The target is serine/threonine-protein phosphatase 1 from Planctomycetia, possibly a single domain of it.

Target sequence: MSLTRTIAIGDIHGCYTALDTLLAAIELGPEDRFVVLGDIVDRGPGSCAVIERLMQLRDECELLPILGNHEQMLLDAVDSKIALQDWLSFGGAETLDSYGKGAGLSVLPQEHVDYLRTWPDYHETPSHFFAHGNYLANVKLAEQPWQWLRWESLRDLLPLMHVSGKTAVLGHTSNKQGEILNLGYLVCIDTYCHGGGWLTALEPETGKIWQTNKRGDVREGLLPPPQAAWR

Starting binder: MSEEELSTSQKKPIFLPLFRAKNIVQDYYDELEDDDDDDDEEIEELEELLEEIQKKKIKVYKQYFTVQGIAYTEEQLRRFRR

Predicted structure:
């Protein structure tokens, strides 16, 4: 019996070279489940290419995207000029620039917008769950407010183990030193790719990690041992 | 119809401004710390502002928990960091 690999990837933020290199290193195949923790757009230069690559990836594996706060800001900007102004100052200008033509929201293909609108807030397996940023420990996953799932930083709320007993795999709270946070019951794999760190993929069942950066460097390893506390 | 009186997704503009304000101020504070300039007064003002924003977030969280019937223990409340 072959086992399905489940692999999660942290915040991509338009870093297409890092993503492309990471997919090759994983040797992603049709039996794999690939969980994308959100924040695929903004800040980095290749947001268009990242969206298009994820759309292609749907035919190559079981792709399980999760909506991050940066995708929410993009979608809100489509419907509101105030939201547009905010989004542009929070990394959205780089996303619009990645389309290489014209100015304003007209550069966004409707199919990209429609695709992002389909993204759920979390994904769940028997032993883990995946969300963009955070959670309320005593609330069922299906009842989580999106504000915690998409926006709450681990620096502001370090939750207890979720009531399901499952291990959380999260992005969003960027570690500028490129280090993975592992508390045993919670792992954060946002390792600051767009700012000079690494793009991290994790296979939660085995603790295997793959990391790439904007230059196309590759490294592999194992999830560090759990820490007693986080600073 | 009456079951939709308080939708969290439709009635949350306050939550988003507080989360966004915290992120923006935190980013600026982090840049200032990295430069190691000698503007200690500005650093202290930003630290106070970050604390004030977090206190407001916690108040809104408690109100939201009450409305939604979400019980929180003292241990869980201590997990909100300053």
């Amino acid at each position: 019996m072959s086992l399905t690999r489940t692999i999660a990837i942290g915040d991509i933020h338009g870093c297409y070279t890092a993503l492309d290199t990471l997919l090759a290193a994983i040797e992603l195949g049709p039996e794999d489940r690939f969980v994308v923790l959100g924040d695929i757009v903004d800040r980095g230069p290749g947001s268009c290419a990242v969206i298009e690559r994820l759309m292609q990836l749907r035919d190559e594996c079981e792709l399980l995207p999760i909506l991050g706060n940066h995708e929410q800001m993009l979608l809100d900007a489509v419907d509101s000029k105030i939201a547009l102004q905010d989004w542009l100052s929070f990394g959205g200008a780089e996303t619009l620039d990645s389309y290489g033509k014209g100015a304003g929201l007209s550069v966004l293909p409707q199919e990209h917008v429609d695709y992002l609108r389909t993204w759920p807030d979390y994904h769940e397996t028997p032993s883990h769950f995946f969300a963009h940023g955070n959670y309320l420990a005593n609330v069922k996953l299906a009842e989580q407010p999106w504000q915690w799932l998409r926006w709450e930083s681990l620096r502001d709320l370090l939750p207890l183990m979720h009531v399901s007993g499952k291990t959380a795999v999260l992005g969003h709270t960027s570690n500028k030193q490129g280090e993975i946070l592992n508390l045993g019951y919670l792992v954060c794999i946002d390792t600051y790719c767009h700012g000079g760190g690494w793009l991290t993929a994790l296979e939660p069942e085995t603790g295997k990690i793959w990391q790439t950066n904007k230059r196309g460097d590759v490294r592999e390893g194992l999830l560090p041992p759990p820490q007693a506390a986080w600073r | 119809m009456s079951e939709e009186e308080l939708s969290t997704s439709q009635k949350k503009p306050i939550f988003l401004p507080l989360f966004r304000a915290k992120n923006i101020v935190q980013d600026y504070y982090d840049e200032l710390e990295d430069d190691d300039d000698d503007d200690d007064e500005e650093i202290e003002e930003l630290e106070e502002l970050l604390e004030e924003i977090q206190k407001k977030k916690i108040k809104v969280y408690k109100q939201y928990f009450t409305v939604q019937g979400i019980a929180y223990t003292e241990e869980q409340l201590r997990r909100f960091r300053r």

The target's site combines an aromatic helical patch, including Trp148 and Trp151, with loops around Leu136 and from Glu152 to Leu160. Every structure and binding verdict here comes from computation rather than experiment. Each mutant is built on and compared with the baseline, the best design so far. Mutated residues belong to the binder, and the partners they contact belong to the target.

Binder Lys22, in helix 2, forms a salt bridge with target Asp156, while Tyr64, in helix 3, rests against Pro145 and Trp148. What do Lys22Asn and Tyr64Phe do?

Result: The predicted effect is positive, and both mutations enter the baseline. Asn22 hydrogen-bonds to Asp156, and Phe64 lies against Leu136 and Pro145. Binder Phe19 also reaches Trp148. A ring without a hydroxyl may suit these nonpolar neighbours, though neither mutation is tested alone.

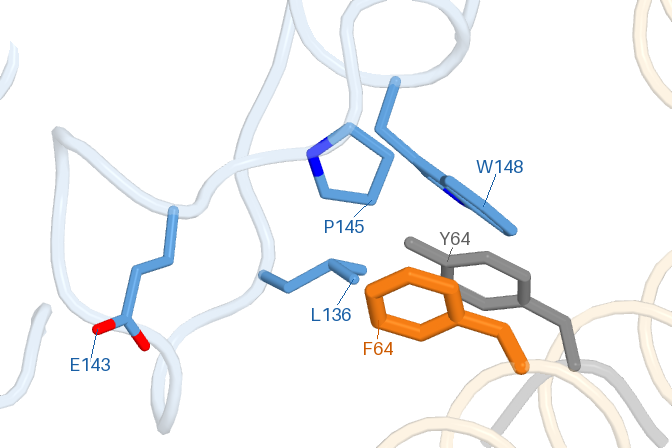
Tyr64Phe near target Leu136, Pro145 and Trp148, with the old side chain gray, the new one orange and target residues blue. The close-ups each come from a single predicted structure, whose polar contacts are dashed; the text counts only contacts that most of the models share.

Loop residue Phe15 touches target Gln147 and Trp148, and Leu16, in helix 2, touches Trp146 and Trp151. How does Phe15Gln with Leu16Phe fare?

Result: Predicted binding is essentially unchanged, so the baseline stays. Gln15 finds no lasting partner, while Phe16 keeps both tryptophans and adds Gln72. Gains nearby may offset the lost ring.

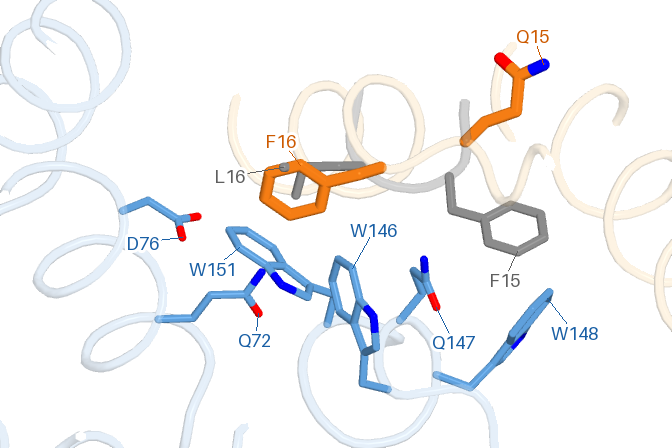
Leu16Phe and Phe15Gln near target Gln72, Trp146, Trp148 and Trp151.

Phe65, in helix 3, covers target Leu136, Asn138 and Val139. In the loops, Ala71's backbone bonds to Asn138, and Arg81 hydrogen-bonds along Arg155, Asp156 and Trp230. What follows from Phe65Tyr, Ala71Val and Arg81Glu?

Result: The mutant is predicted to bind far more weakly. No reliable pose emerges, so contacts cannot explain it, although glutamate beside acidic Asp156 could be repelled.

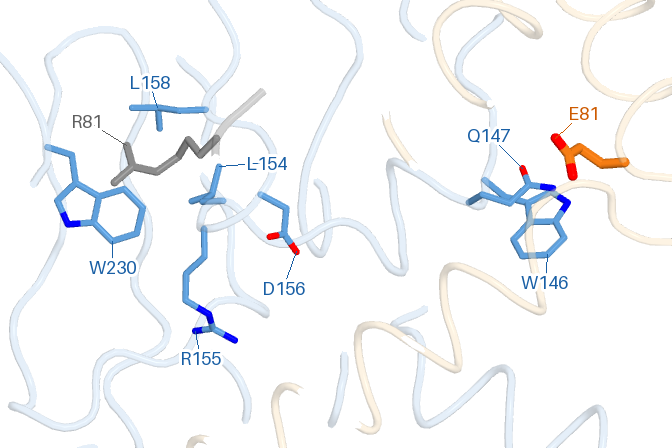
Arg81Glu laid onto the baseline pose, near target Arg155, Asp156 and Trp230.

Arg20, in helix 2, pairs with target Asp86 and touches Trp151, while loop residue Phe80 sits on Leu157. What about Arg20Leu with Phe80Tyr?

Result: This pair underperforms in silico. The binder shifts, with Leu20 against Asp86, Phe90 and Trp151, and Tyr80 moving to Leu158, Trp230 and Arg231. The new packing may not repay the lost salt bridge and Leu157 contact.

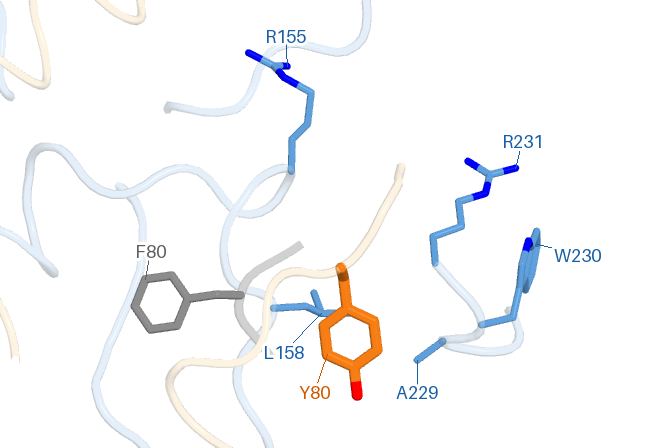
Phe80Tyr near target Leu158, Trp230 and Arg231, with the old binder laid onto the new pose.

Loop residue Tyr72 only grazes target Asn138. Arg79, in helix 4, lies along Leu158 and Leu160, hydrogen-bonding to Leu158's backbone and to Tyr185. How do Tyr72Glu and Arg79Asp affect binding?

Result: The predicted effect is strongly negative. In a shifted pose, Glu72 has no steady partner and Asp79 merely brushes Leu158. Aspartate probably lacks the reach and hydrogen-bond donors to replace arginine.

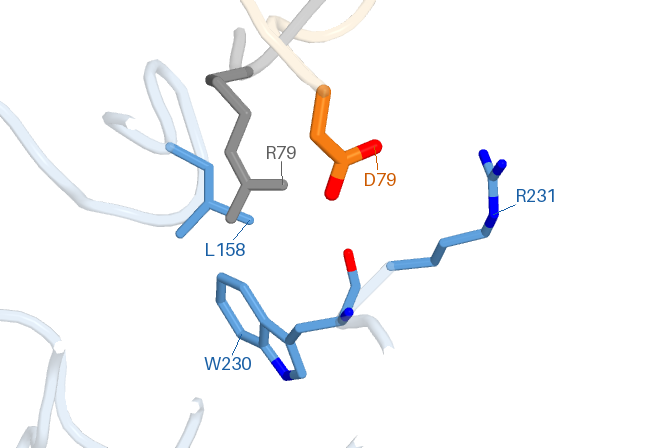
Arg79Asp near target Leu158, Trp230 and Arg231, with the old binder laid onto the new pose.

At the binder's tail, Phe80 contacts target Leu157, Arg81 runs along Arg155 and Asp156, and Arg82 pairs with Asp156. What happens with Phe80Ser, Arg81Tyr and Arg82Val?

Result: They are predicted to weaken binding greatly. The pose moves and Ser80 bonds to Arg155's backbone, but Tyr81 and Val82 hardly reach the target. Losing both hydrophobic packing and positive charge probably loosens the tail.

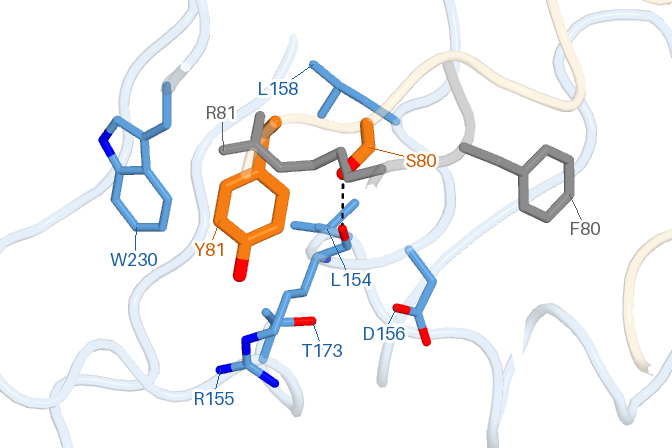
Arg81Tyr and Phe80Ser near target Arg155, Asp156 and Trp230, with the old binder laid onto the new pose.

Phe15 leans on target Gln147 and Trp148. In helix 2, Asn23 touches Trp151 and Gln26 has no regular partner. Where do Phe15Ser, Asn23Gln and Gln26Glu lead?

Result: The mutant underperforms badly in silico. Glu26 gains a salt bridge with Arg155, but Ser15 disengages and Gln23 leaves Trp151, just skimming Arg43. Since Phe15 was replaced earlier without net cost, the change at 23 or the absence of a compensating Phe16 may matter.

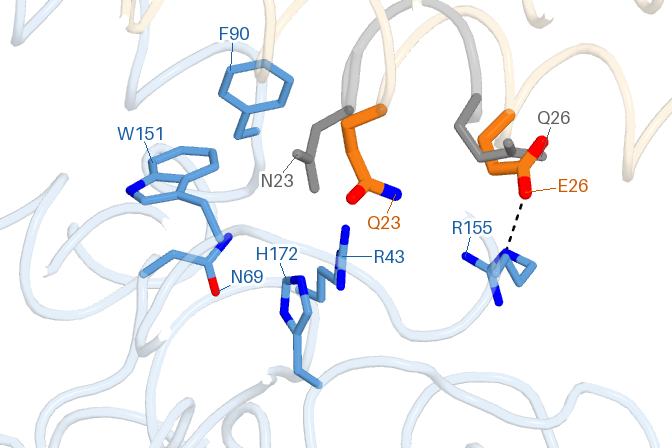
Asn23Gln and Gln26Glu near target Arg43, Trp151 and Arg155.

Phe19, in helix 2, nestles among target Gln147, Trp148, Trp151 and Glu152, whereas Gln76, in helix 4, grazes Leu160. What is the effect of Phe19Ser and Gln76Asn?

Result: Much weaker binding is predicted, with no dependable pose. Removing a ring from between the tryptophans seems the likelier cause, as Gln76 has little contact to lose.

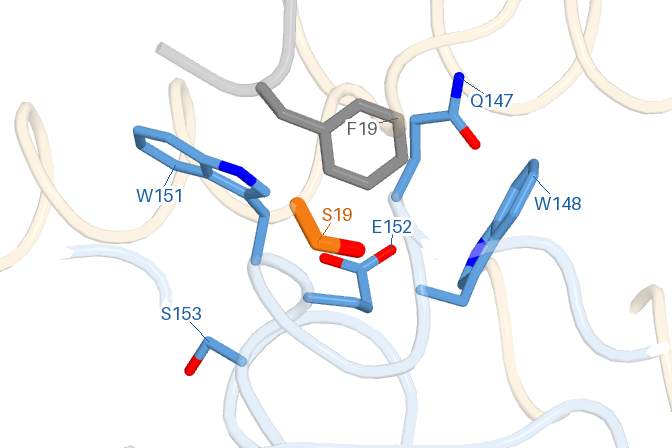
Phe19Ser laid onto the baseline pose, near target Trp148, Trp151 and Glu152.

Phe19 and Asn23 both contact target Trp151, and Phe64 covers Leu136 and Pro145. How does the combination of Phe19His, Asn23His and Phe64Met compare?

Result: It is predicted to bind much more weakly. The binder repositions: His19 retains only Trp151, His23 brushes Arg43, and Met64 moves to Gln147. Histidine, like serine, may be too small and polar for position 19, though all three mutations give up contacts.

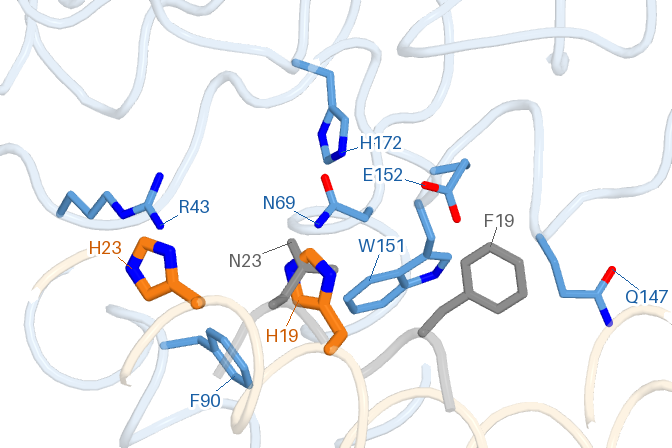
Phe19His and Asn23His near target Arg43, Gln147, Trp151 and Glu152.

Gln26 makes no lasting contact, while Arg79 engages target Leu158, Leu160 and Tyr185. What comes of Gln26Leu with Arg79Asp?

Result: The predicted effect is sharply negative. No trustworthy pose is available, but Arg79Asp has now accompanied a large drop with different companion mutations, making it the likely cause.

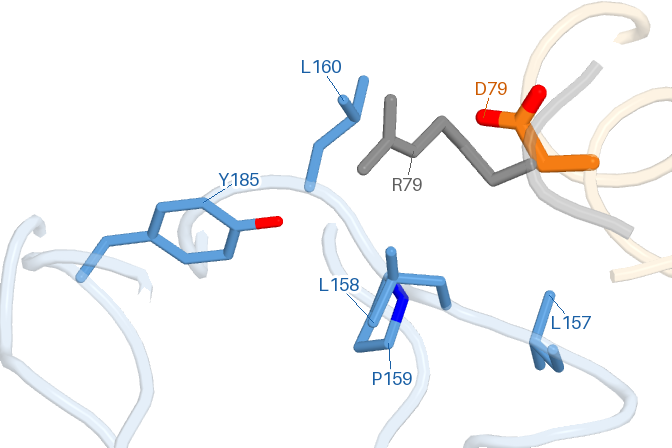
Arg79Asp near target Leu158, Leu160 and Tyr185.

Gln26 and Glu33, in helix 2, and loop residue Ile70 all lack steady target partners. What do Gln26Tyr, Glu33Lys and Ile70Met bring?

Result: This mutant outperforms the baseline in silico and replaces it, carrying all three mutations forward. Tyr26 lies against Arg155, Met70 lightly touches Asn138 and Val139, and Lys33 stays unengaged. Binder Asp30 regains a salt bridge with Lys176. An aromatic face plausibly suits arginine's flat, charged group, but the credit cannot be divided.

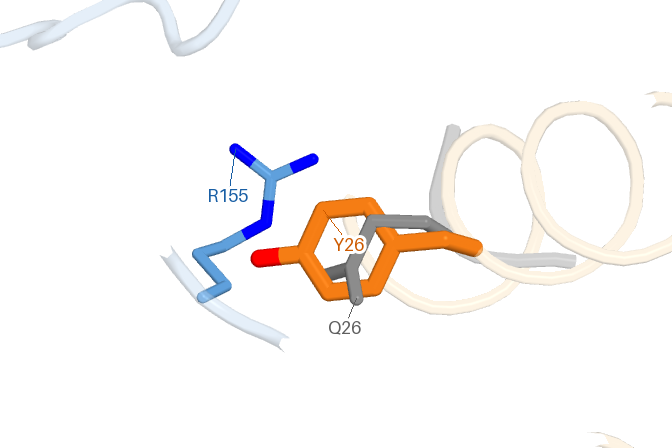
Gln26Tyr beside target Arg155.

Asn23 now touches target Trp151 and hydrogen-bonds to its backbone, and Phe80 still meets Leu157. How do Asn23Asp and Phe80Tyr perform?

Result: The pair is predicted to weaken binding. Asp23 turns to bond with Asn69, while Tyr80 keeps Leu157 and adds hydrogen bonds to Trp148 and Glu152. Binder Arg81 loses its packing against Arg155 and Trp230. Every replacement at 23 has left Trp151, suggesting that asparagine's short amide fits there, but both Tyr80 mutants also fall short.

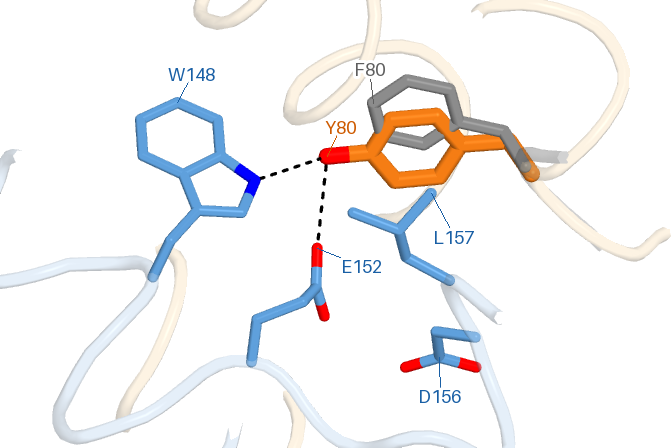
Phe80Tyr near target Trp148, Glu152 and Leu157.

In helix 3, Tyr61 spans target Leu136 and Trp148, and Phe64 spans Leu136 and Pro145. What do Tyr61Trp and Phe64Ile change?

Result: The mutant underperforms by a wide margin in silico. The pose shifts, with Trp61 meeting Gln147, Trp148 and Glu152, and Ile64 meeting Gln147. Both leave Leu136, suggesting that hydrophobicity is insufficient without the matching shape.

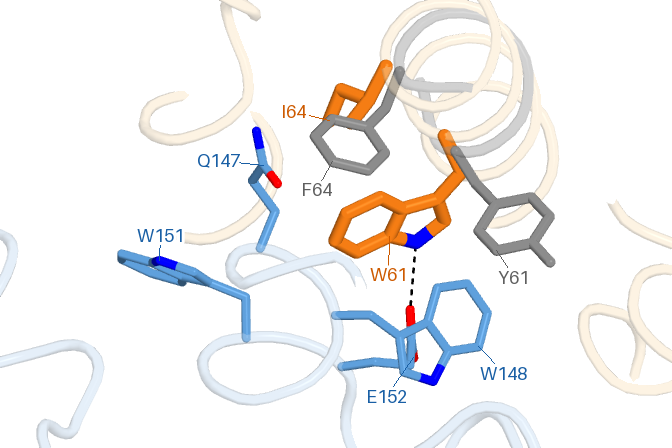
Tyr61Trp and Phe64Ile near target Gln147, Trp148 and Glu152, with the old binder laid onto the new pose.

Tyr61 rests on target Leu136 and Trp148, and Glu75, in helix 4, rests on Leu160. What about Tyr61Glu with Glu75Leu?

Result: Predicted binding is far weaker, and the complex cannot be placed reliably. A carboxylate amid nonpolar groups and near Glu152 is a plausible reason, though Leu75 may contribute.

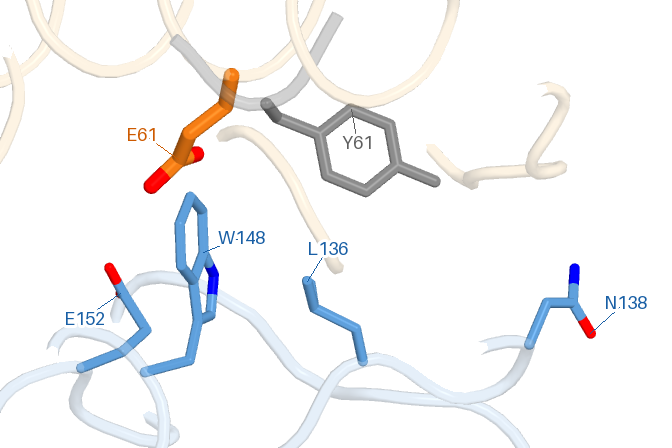
Tyr61Glu near target Leu136, Trp148 and Glu152.

Loop residue Ile14 has no steady partner, Phe64 covers target Leu136 and Pro145, and Glu75 touches Leu160. How do Ile14Ser, Phe64Gln and Glu75Gln fare?

Result: Their predicted effect is heavily negative, with no credible pose to inspect. Glutamine joins methionine and isoleucine as nonaromatic replacements at 64 in much poorer mutants, hinting that a ring matters there.

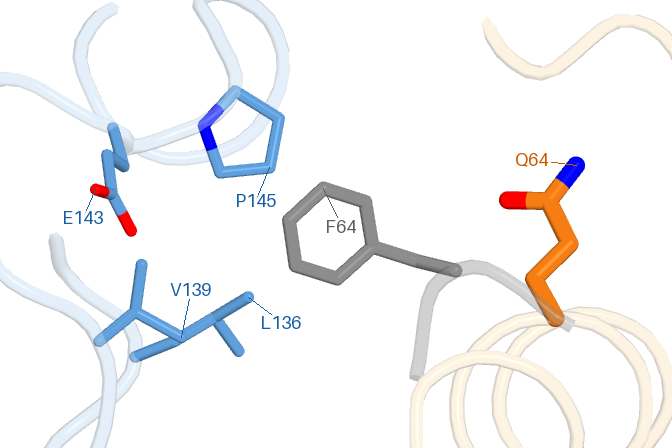
Phe64Gln near target Leu136, Val139 and Pro145.

Phe64 contacts target Leu136 and Pro145, Phe65 contacts Asn138 and Val139, and Arg79 bonds to Leu158 and Tyr185. What follows from Phe64Tyr, Phe65Ala and Arg79Glu?

Result: These mutations are predicted to weaken binding severely. Tyr64 keeps its packing and bonds to Glu143's backbone, but Ala65 loses contact. Glu79 retains the backbone pairing with Leu158 and touches Pro159 and Leu160, yet lacks arginine's side-chain hydrogen bonds. Positions 65 and 79 therefore seem likelier causes.

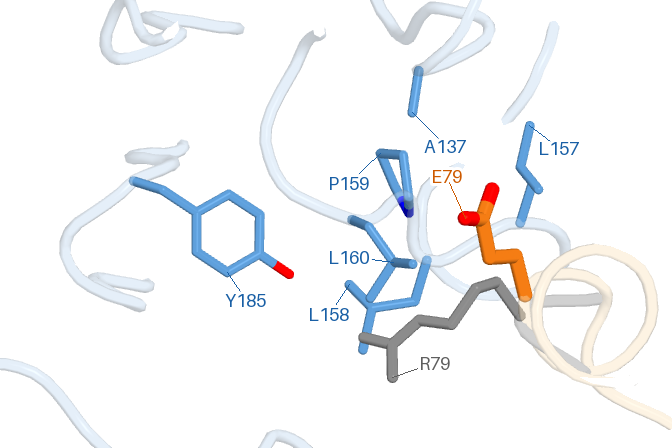
Arg79Glu near target Leu158, Pro159, Leu160 and Tyr185.

The best design carries Lys22Asn, Gln26Tyr, Glu33Lys, Tyr64Phe and Ile70Met. It is predicted to bind far more tightly than the start, with a confidently modelled interface.

Final binder: MSEEELSTSQKKPIFLPLFRANNIVYDYYDELKDDDDDDDEEIEELEELLEEIQKKKIKVYKQFFTVQGMAYTEEQLRRFRR

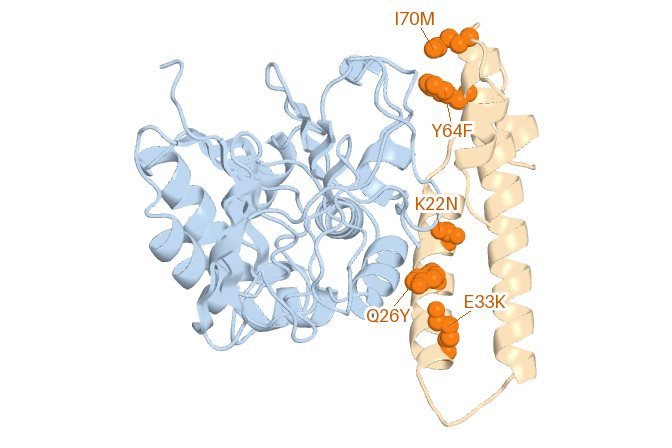
The whole final complex, with the target pale blue, the binder pale orange and side chains differing from the start as orange spheres.

The predictions favor a binder with an aromatic core: Phe19 against target Trp148 and Trp151, and Tyr61, Phe64 and Phe65 across Leu136, Val139, Pro145 and Trp148. Helix 2 adds a short amide at 23 for Trp151, Arg20 for Asp86, Asn22 for Asp156, Tyr26 for Arg155, and aspartates for Arg43 and Lys176. At the tail, they favor Arg79 for Leu158 and Tyr185, Phe80 for Leu157, and Arg81 beside Asp156.

Because mutations always come in groups, each preference is an inference. The predictions argue against small or polar residues in the aromatic core, acids at 61, 79 or 81, and trading established contacts for new hydrogen bonds. They favor keeping that core and tail intact while building out from positions with little target contact.